Editing a nanobody against a HIRAN domain-containing protein

Target, a HIRAN domain-containing protein or one domain of it: MDSQYWVVGAMFGGHEDQLATFLRRGYWYCWDPKENKEIPQAAQNLFPKMKAGDRIAVKKMLGTGSRNIAIRAIGVITEVELNEWRVYVRWLVDDLQREVPIKGCMGSIHGPFEPSDWRDSVFSI

Starting binder, a 115-residue nanobody: QLQLVESGGGLVQAGGSMRLSCAASRNIDLYYMGWHRQAPGKQRELVAKIVSGKITYADSVKGRFTISRDNTKNTVYLQMNSLKVEDTAVYYCAAAGKWDDFDYWGQGTQVTVSS

Predicted structure:
């Protein structure tokens, strides 16, 4: 199966940057069950398409009016836990601050991305 | 699901004003609200947001655009003054349940500024 390429956010709940936890524990989650909110339709449509072997990159928004995002970490999905809205990740690169054009990545989960120069710029290791 | 519907777009002369509205299908108190725009051939950009009463603007619109919200009407507004041809875009209302991740979007309203 061809690997898919995903760009995701790590700032949940407006209170805590989750990236350090994700890196330490080897996962990413799309939705925090403790927030007690409806899961966004985009997440409901996209998360189930993620699979083992896919690539995942964590973004950081750079502020209102910015045309770039920062890529903070890149990993490979090793397992999907659909009931928890969670994927397990072998993180390959952390502590990254690679700036790339936003390319519409303003929500919590984006993809899968087709091959392009932009995708290469995000995911090059 | 939270649904957002923009209105108020159209054609306006440069130097003119326009007010956009965004009606939400439910209470928006728990959401961070923002206005984004996308000009033809350009990337979508966040131009204004309200986060817990704190307001930020892109430099390109500061002093000309004002975002506001009326939680009793579940409505967000974008007042656009001193409009420029460069402001021509589809404008999207968006909501974030997380700090910077906008996961809820309207279908957009076209704003065209003529010289």
């Amino acid at each position: 199966m061809d690997s898919q390429y995903w760009v995701v956010g790590a700032m949940f709940g407006g209170h805590e940057d989750q990236l350090a936890t994700f890196l330490r524990r080897g996962y990413w989650y799309c939705w925090d069950p403790k927030e007690n909110k409806e899961i966004p339709q985009a997440a409901q449509n996209l998360f189930p398409k993620m699979k083992a072997g896919d690539r995942i990159a964590v973004k950081k928004m750079l502020g209102t009016g910015s045309r770039n995002i920062a890529i903070r970490a890149i990993g490979v999905i090793t397992e999907v836990e659909l009931n928890e809205w969670r994927v397990y990740v072998r993180w390959l690169v952390d502590d990254l601050q690679r700036e790339v054009p936003i390319k519409g990545c303003m929500g919590s989960i984006h993809g899968p991305f087709e091959p392009s120069d932009w995708r290469d710029s995000v995911f090059s290791i | 699901q939270l649904q957002l519907v923009e209105s108020g777009g159209g054609l306006v002369q440069a130097g003119g004003s326009m007010r956009l509205s965004c009606a939400a299908s439910r209470n928006i108190d728990l959401y961070y609200m923002g206005w984004h725009r996308q000009a033809p051939g350009k990337q979508r950009e966040l131009v204004a947001k309200i986060v817990s009463g704190k307001i930020t603007y892109a430099d390109s619109v500061k002093g000309r655009f004002t975002i506001s919200r009326d939680n009793t009407k579940n409505t967000v507004y974008l007042q656009m003054n001193s409009l420029k041809v460069e402001d021509t875009a589809v404008y999207y209302c968006a909501a974030a349940g997380k700090w910077d991740d906008f996961d809820y979007w309207g279908q957009g309203t076209q704003v065209t500024v003529s010289s």

The site lay mostly on target loops, around M11 to G14, K37 to P40, M61 to G65 and I102 to S108, with the target's K59 contributed by a strand. The binder met it with CDR3, a stretch of framework and parts of CDR1 and CDR2. Numbering is sequential along each chain, not by an antibody scheme, and residues are the binder's unless assigned to the target.

All structures and binding outcomes here were computed, not measured. Each mutant was made from and compared with the parent, the best design up to that point.

Mutant 1 carried T56N and K98Y, which were predicted to destabilize the complex. In CDR2, T56 had hydrogen-bonded to target T64, which N56 only grazed. In CDR3, K98 had rested on target M11 and F12 and hydrogen-bonded to the target's C30 backbone, whereas Y98 lay against target F12, W31, D32 and E35. The ring's packing may not have repaid the lost hydrogen bonds.

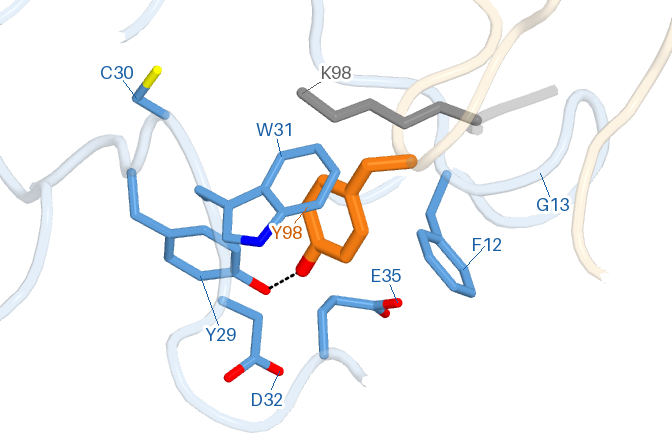
K98Y near target F12, C30, W31, D32 and E35, with the old side chain gray, the new one orange and target residues blue. These views use one predicted model apiece and draw its polar contacts as dashes; only those that persist from model to model count as bonds in the text.

Mutant 2, with D100L and D101N in CDR3, was computed to be strongly negative for binding. D100 had leaned on target M61, and D101 had formed a salt bridge with target K59 while contacting target G107 and S108. The mutant could not be placed reliably. Asparagine keeps aspartate's shape without its charge, so losing the bridge is a plausible cause, though the leucine may also have contributed.

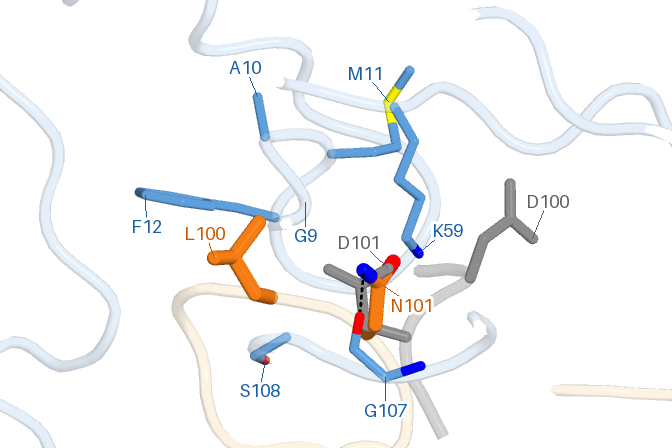
D101N and D100L with target M11, F12, K59, G107 and S108.

In mutant 3, Y57L, D100I and D103H made predicted binding much worse, and no dependable pose emerged. Y57 in CDR2 had only brushed target T64, and D100 had touched target M61. D103 in CDR3 had been more engaged, fitting against target P40, G107 and S108 and hydrogen-bonding to that serine's side chain and backbone. A bulkier histidine might not reproduce those bonds.

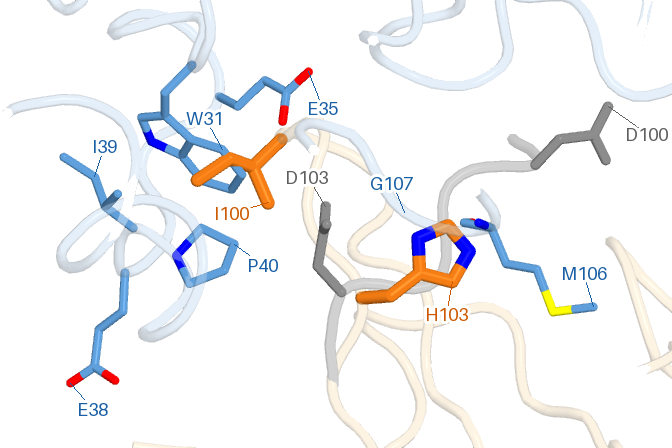
D100I and D103H laid onto the parent's pose, near target W31, P40, M106 and G107.

When K98Y and D101S were introduced in mutant 4, the modelled complex was weaker. Y98 gave up the bond to target C30, packed against target F12, Y29, W31 and D32, and made a main-chain hydrogen bond with target G13. S101 hydrogen-bonded to target K59 and the target's G107 backbone. Serine thus kept a polar link to the lysine, though probably a poorer one than a charge pair.

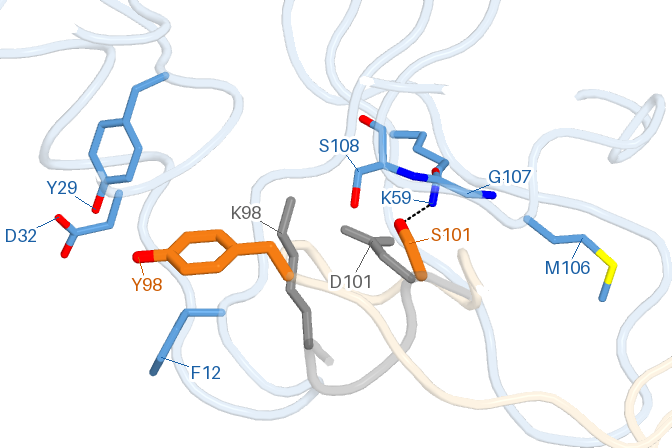
K98Y and D101S among target F12, Y29, D32, K59 and G107.

In mutant 5, the CDR3 edits K98F, F102K and D103P were a large predicted setback, leaving the binder's placement uncertain. Phenylalanine cannot make K98's side-chain bond to target C30, nor proline those of D103 to target S108. Proline also constrains the main chain, which could have disturbed the neighbouring backbone hydrogen bond between F102 and target M106.

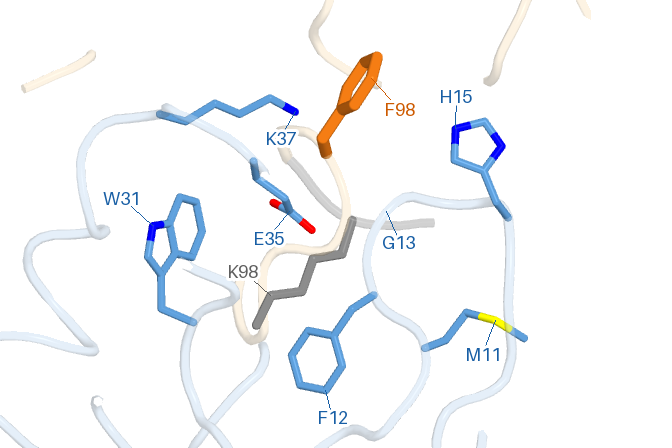
K98F laid onto the parent's pose, beside target M11, F12, W31 and E35.

Calculations on mutant 6, with Y57L, A58Y and Y104I, suggested far poorer binding and gave no trustworthy pose. A58 in CDR2 had sat against target T64, with Y57 just in reach of it. Y104 in CDR3 had covered target P40 and hydrogen-bonded to the target's E38 backbone. Crowding at 58 or loss of the ring at 104 could explain the result.

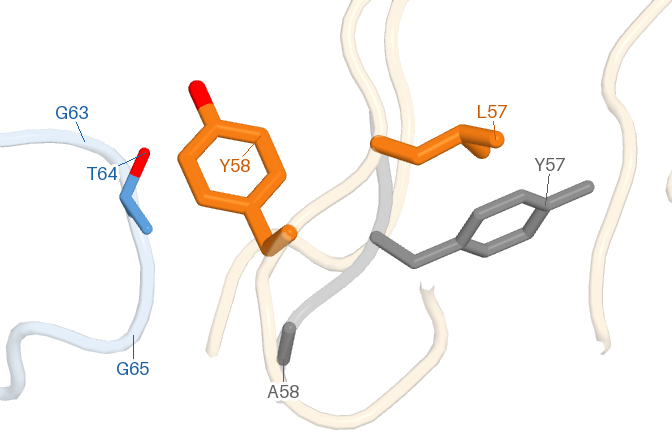
A58Y and Y57L beside target G63, T64 and G65.

Mutant 7 combined D101E, F102G and D103L, which were predicted to destabilize the complex severely. These positions had engaged target K59, M106 and S108, respectively, and their new contacts could not be established. Glutamate keeps the charge but carries it farther out, glycine loosens the backbone, and leucine has no polar group to offer the serine. Any of these could have mattered.

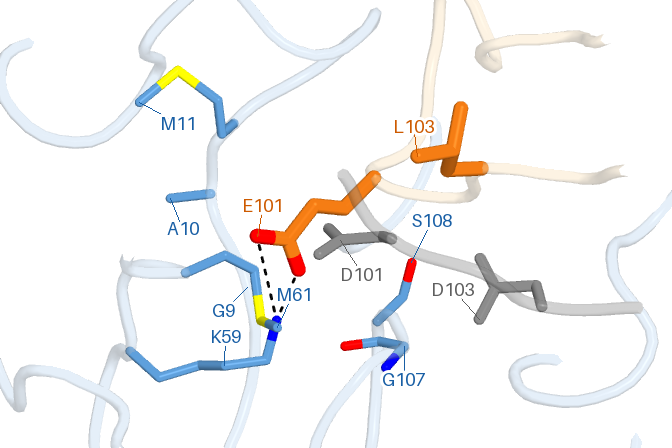
D101E and D103L with target M11, K59, M61, G107 and S108.

Mutant 8, with A58Q and W99D, was computed to be about flat for binding and was not kept. Q58 contacted target G65 where alanine had met target T64, and framework L46 lost its backbone bond to target G65. In CDR3, W99 had lain on target M11 and G14, which D99 scarcely reached. A large ring at 99 therefore seemed dispensable, unless the edits offset each other.

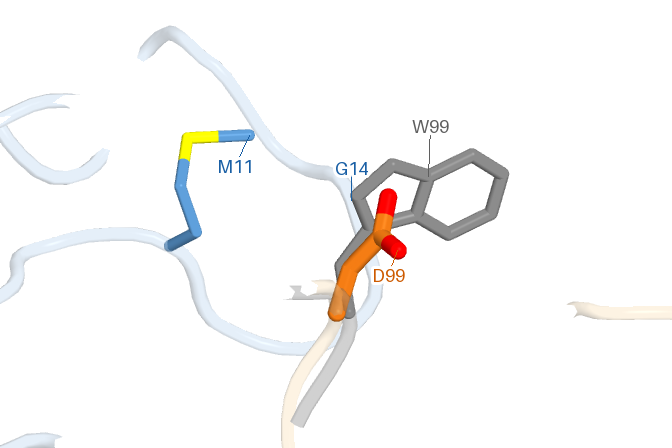
W99D beside target M11 and G14.

With D101Y and D103H in mutant 9, predicted binding worsened sharply and the binder had no well-defined position. The small acids facing target K59 and S108 had both become rings. Lost charge and added bulk close to the target's backbone were both plausible causes.

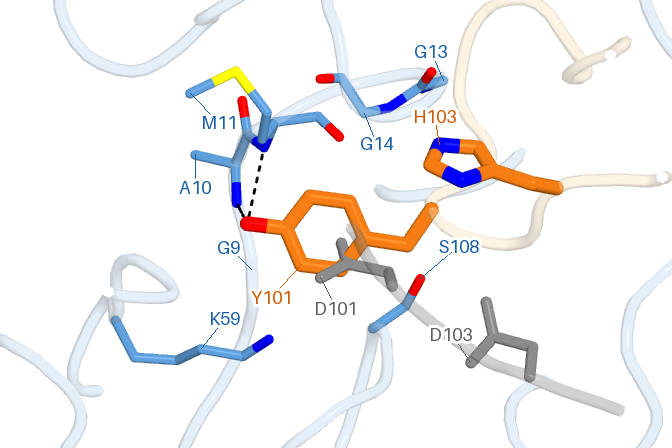
D101Y and D103H near target G9, A10, M11, K59 and S108.

When G97Q, K98S and Y104I were introduced in mutant 10, the modelled complex was far weaker, and its geometry was unresolved. G97 in CDR3 had hydrogen-bonded through its backbone to target K37. Serine is probably too short to reach K98's partners, and isoleucine lacks the ring and hydroxyl that Y104 had presented to target P40 and E38.

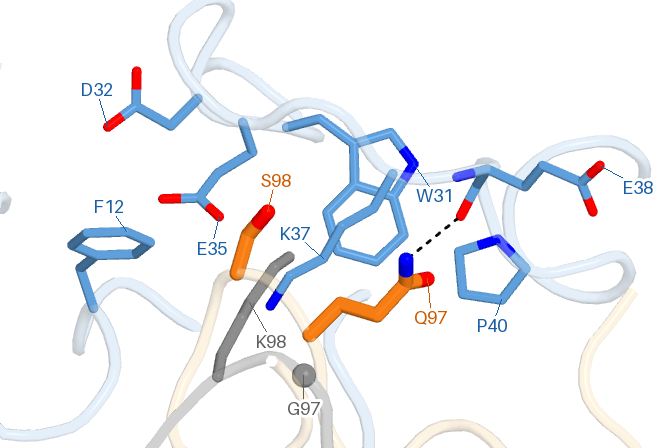
K98S and G97Q with target F12, W31, E35 and K37.

In mutant 11, R26D and D101S were a major setback for predicted binding, with no reliable pose. R26 in CDR1 had formed a salt bridge with target E38, so aspartate would set like charges together, while serine removed the charge facing target K59. D101S had been less damaging in mutant 4, which cast suspicion on R26D without isolating it.

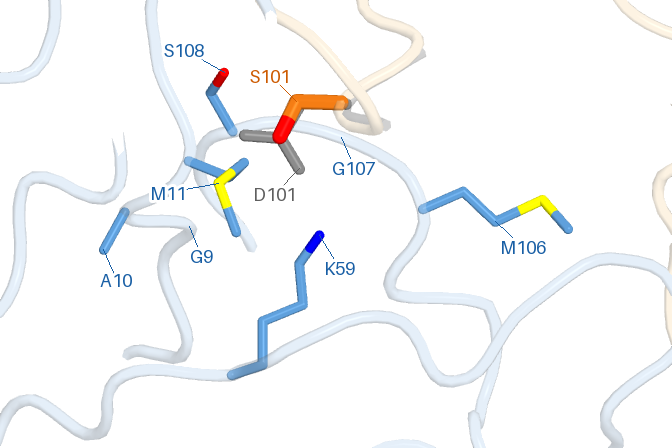
D101S near target M11, K59, G107 and S108.

Modelling mutant 12, with K98I and D100M, suggested poorer binding. I98 lost the lysine's hold on target M11, F12 and C30 and found no lasting replacement. M100 lay against target C30, W31 and P40 instead of target M61. G97 lost its bond to target K37, D101 traded packing on target S108 for a hydrogen bond, and framework Q1 gained contact with target E38. CDR3 appeared to have shifted into a less favourable fit.

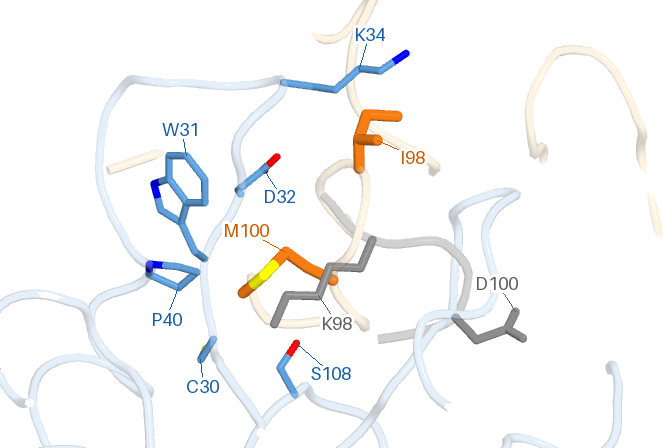
D100M and K98I, with the parent laid onto the mutant's pose, near target C30, W31, P40 and S108.

Mutant 13 carried G97Y and W99Y, which were predicted to stabilize the complex, and it became the parent. Y97 packed against target K37 in place of glycine's backbone bond. Y99 kept tryptophan's contact with target M11 and exchanged target G14 for target C30, hydrogen-bonding to its backbone. D100 lost touch with target M61. Tyrosine offers a flat face for lysine's aliphatic stem and a hydroxyl for exposed backbone, so either edit could have supplied the gain.

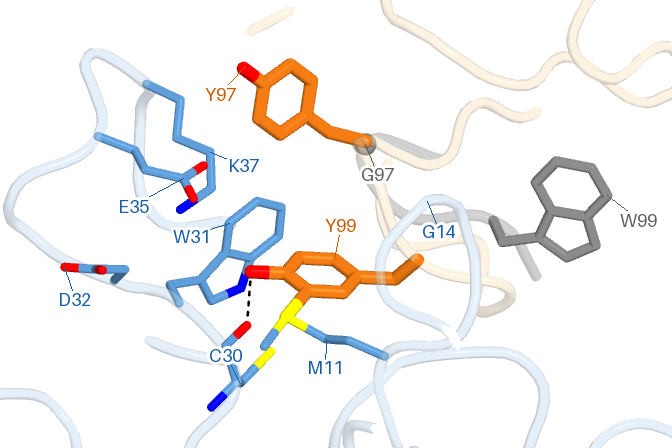
W99Y and G97Y with target M11, G14, C30 and K37.

Mutant 14, with Y99W and F102Y, was computed to be strongly negative against this new parent and could not be positioned with confidence. The reversion removed the tyrosine bonded to target C30, while F102Y added a hydroxyl to the residue whose backbone paired with target M106. Tryptophan at 99 had been compatible with the starting pose, hinting at F102Y or the combination, but the contacts did not explain so large a drop.

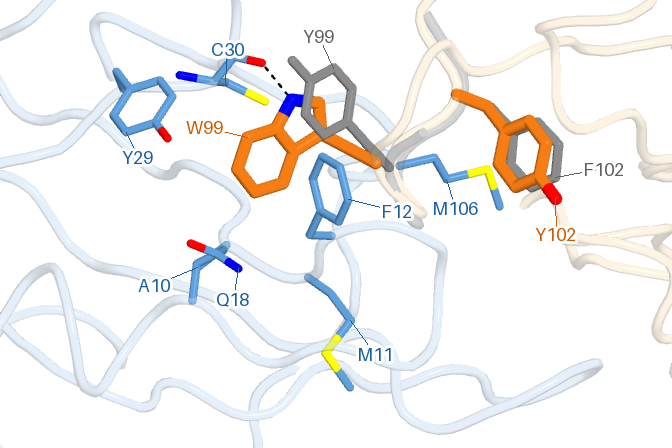
Y99W and F102Y among target M11, F12, C30 and M106.

With F102G and D103L in mutant 15, expected binding fell steeply and no clear pose was found. Unlike mutant 7, this one retained D101, so the acid facing target K59 was not enough by itself. Added flexibility beside target M106 and loss of the hydrogen bonds to target S108 remained inseparable explanations.

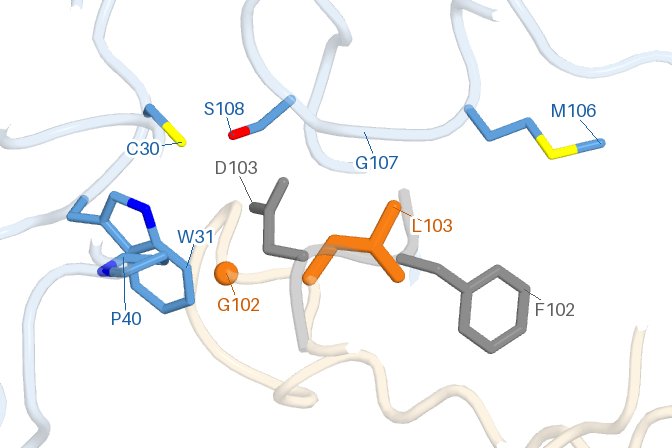
D103L and F102G laid onto the parent's pose, near target P40, M106, G107 and S108.

When D29G, T56S and F102W were introduced in mutant 16, the modelled complex was tighter, and all three were carried forward. Position 29 in CDR1 had no persistent target contact before or after, and S56 preserved threonine's hydrogen bond to target T64. W102 kept the backbone bond to target M106 and now also packed against it. Nearby, D100 and D101 gained hydrogen bonds to the backbone of target F12 and M11, respectively, and D103 regained contact with target G107. The broader ring may have seated CDR3 better against the methionine, although it was not tested alone.

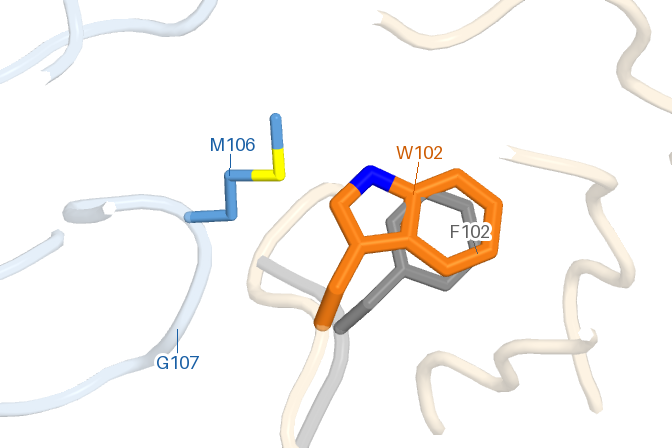
F102W beside target M106 and G107.

In mutant 17, K98Y and W102R were a severe predicted setback, with no credible placement. In this parent K98 formed a salt bridge with target E35, which tyrosine could not maintain. Arginine put a charge where tryptophan had covered the target's hydrophobic M106. Earlier K98Y mutants had retained a pose, so W102R may have added to the damage.

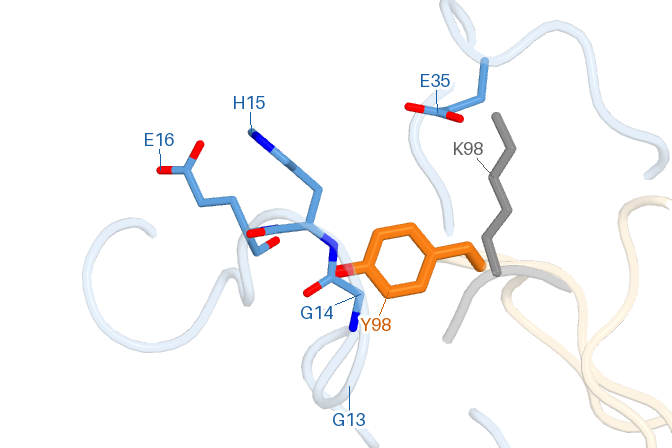
K98Y laid onto the parent's pose, near target G13, G14, H15, E16 and E35.

Calculations on mutant 18, with S56T, Y99W and W102G, pointed to far poorer binding and left the pose undetermined. The first two edits restored starting residues, one facing target T64 and the other target M11 and G14, where Y99 now lay. Glycine at 102 was the likelier cause, since it removed the ring on target M106 and could loosen the backbone paired with it.

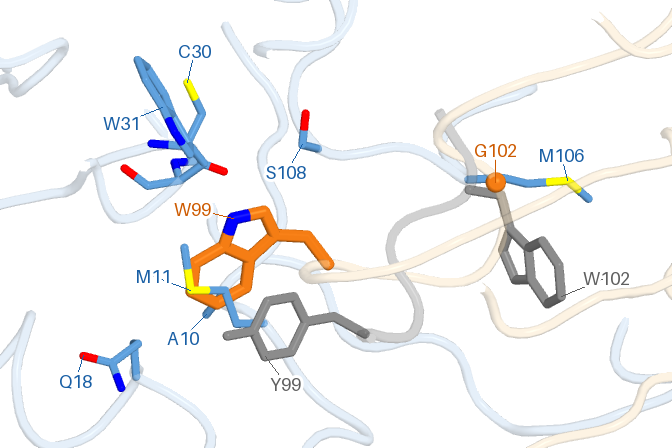
Y99W and W102G laid onto the parent's pose, with target M11, C30, W31 and M106.

The best design was mutant 16, which carried D29G, T56S, G97Y, W99Y and F102W relative to the start. It was predicted to bind far better than the starting nanobody, with a confidently modelled interface.

Final sequence: QLQLVESGGGLVQAGGSMRLSCAASRNIGLYYMGWHRQAPGKQRELVAKIVSGKISYADSVKGRFTISRDNTKNTVYLQMNSLKVEDTAVYYCAAAYKYDDWDYWGQGTQVTVSS

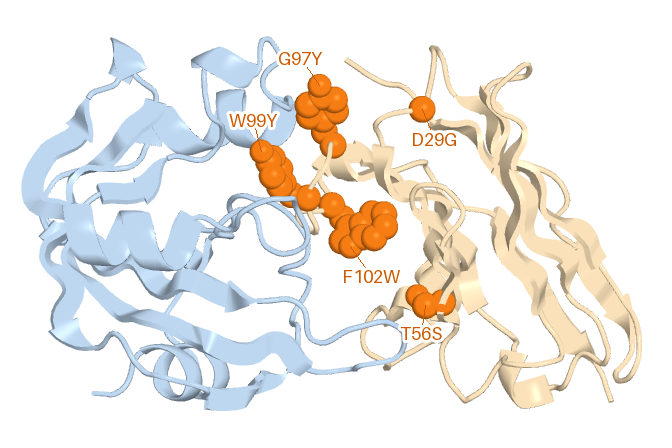
The whole final complex, with the target pale blue, the binder pale orange and side chains that differ from the start as orange spheres.

Against this target, the predictions favoured a CDR3 built around a hydrophobic ring between two small acids: D101 paired with target K59, W102 lying on target M106, and D103 hydrogen-bonded to target S108. Around this core they favoured tyrosines at 97, 99 and 104, against target K37, M11 and P40, together with K98 near target E35 and D100 by target F12 and M61. Position 99 appeared the more forgiving. Outside CDR3, the preferred design kept R26 opposite target E38 and a small hydroxyl side chain at 56 for target T64. Its unedited framework also contributed, with H36, R44 and W105 around target M106, Q1 along target E38 to Q41, and L46 at target T64 and G65.

The predictions disfavoured every mutant that replaced K98, D100, D101, D103 or Y104, reversed the charge at 26, or put glycine, tyrosine or a positive side chain at 102. Because edits always came in combinations, these are inferred as changes to avoid, with the individual cost of each unresolved.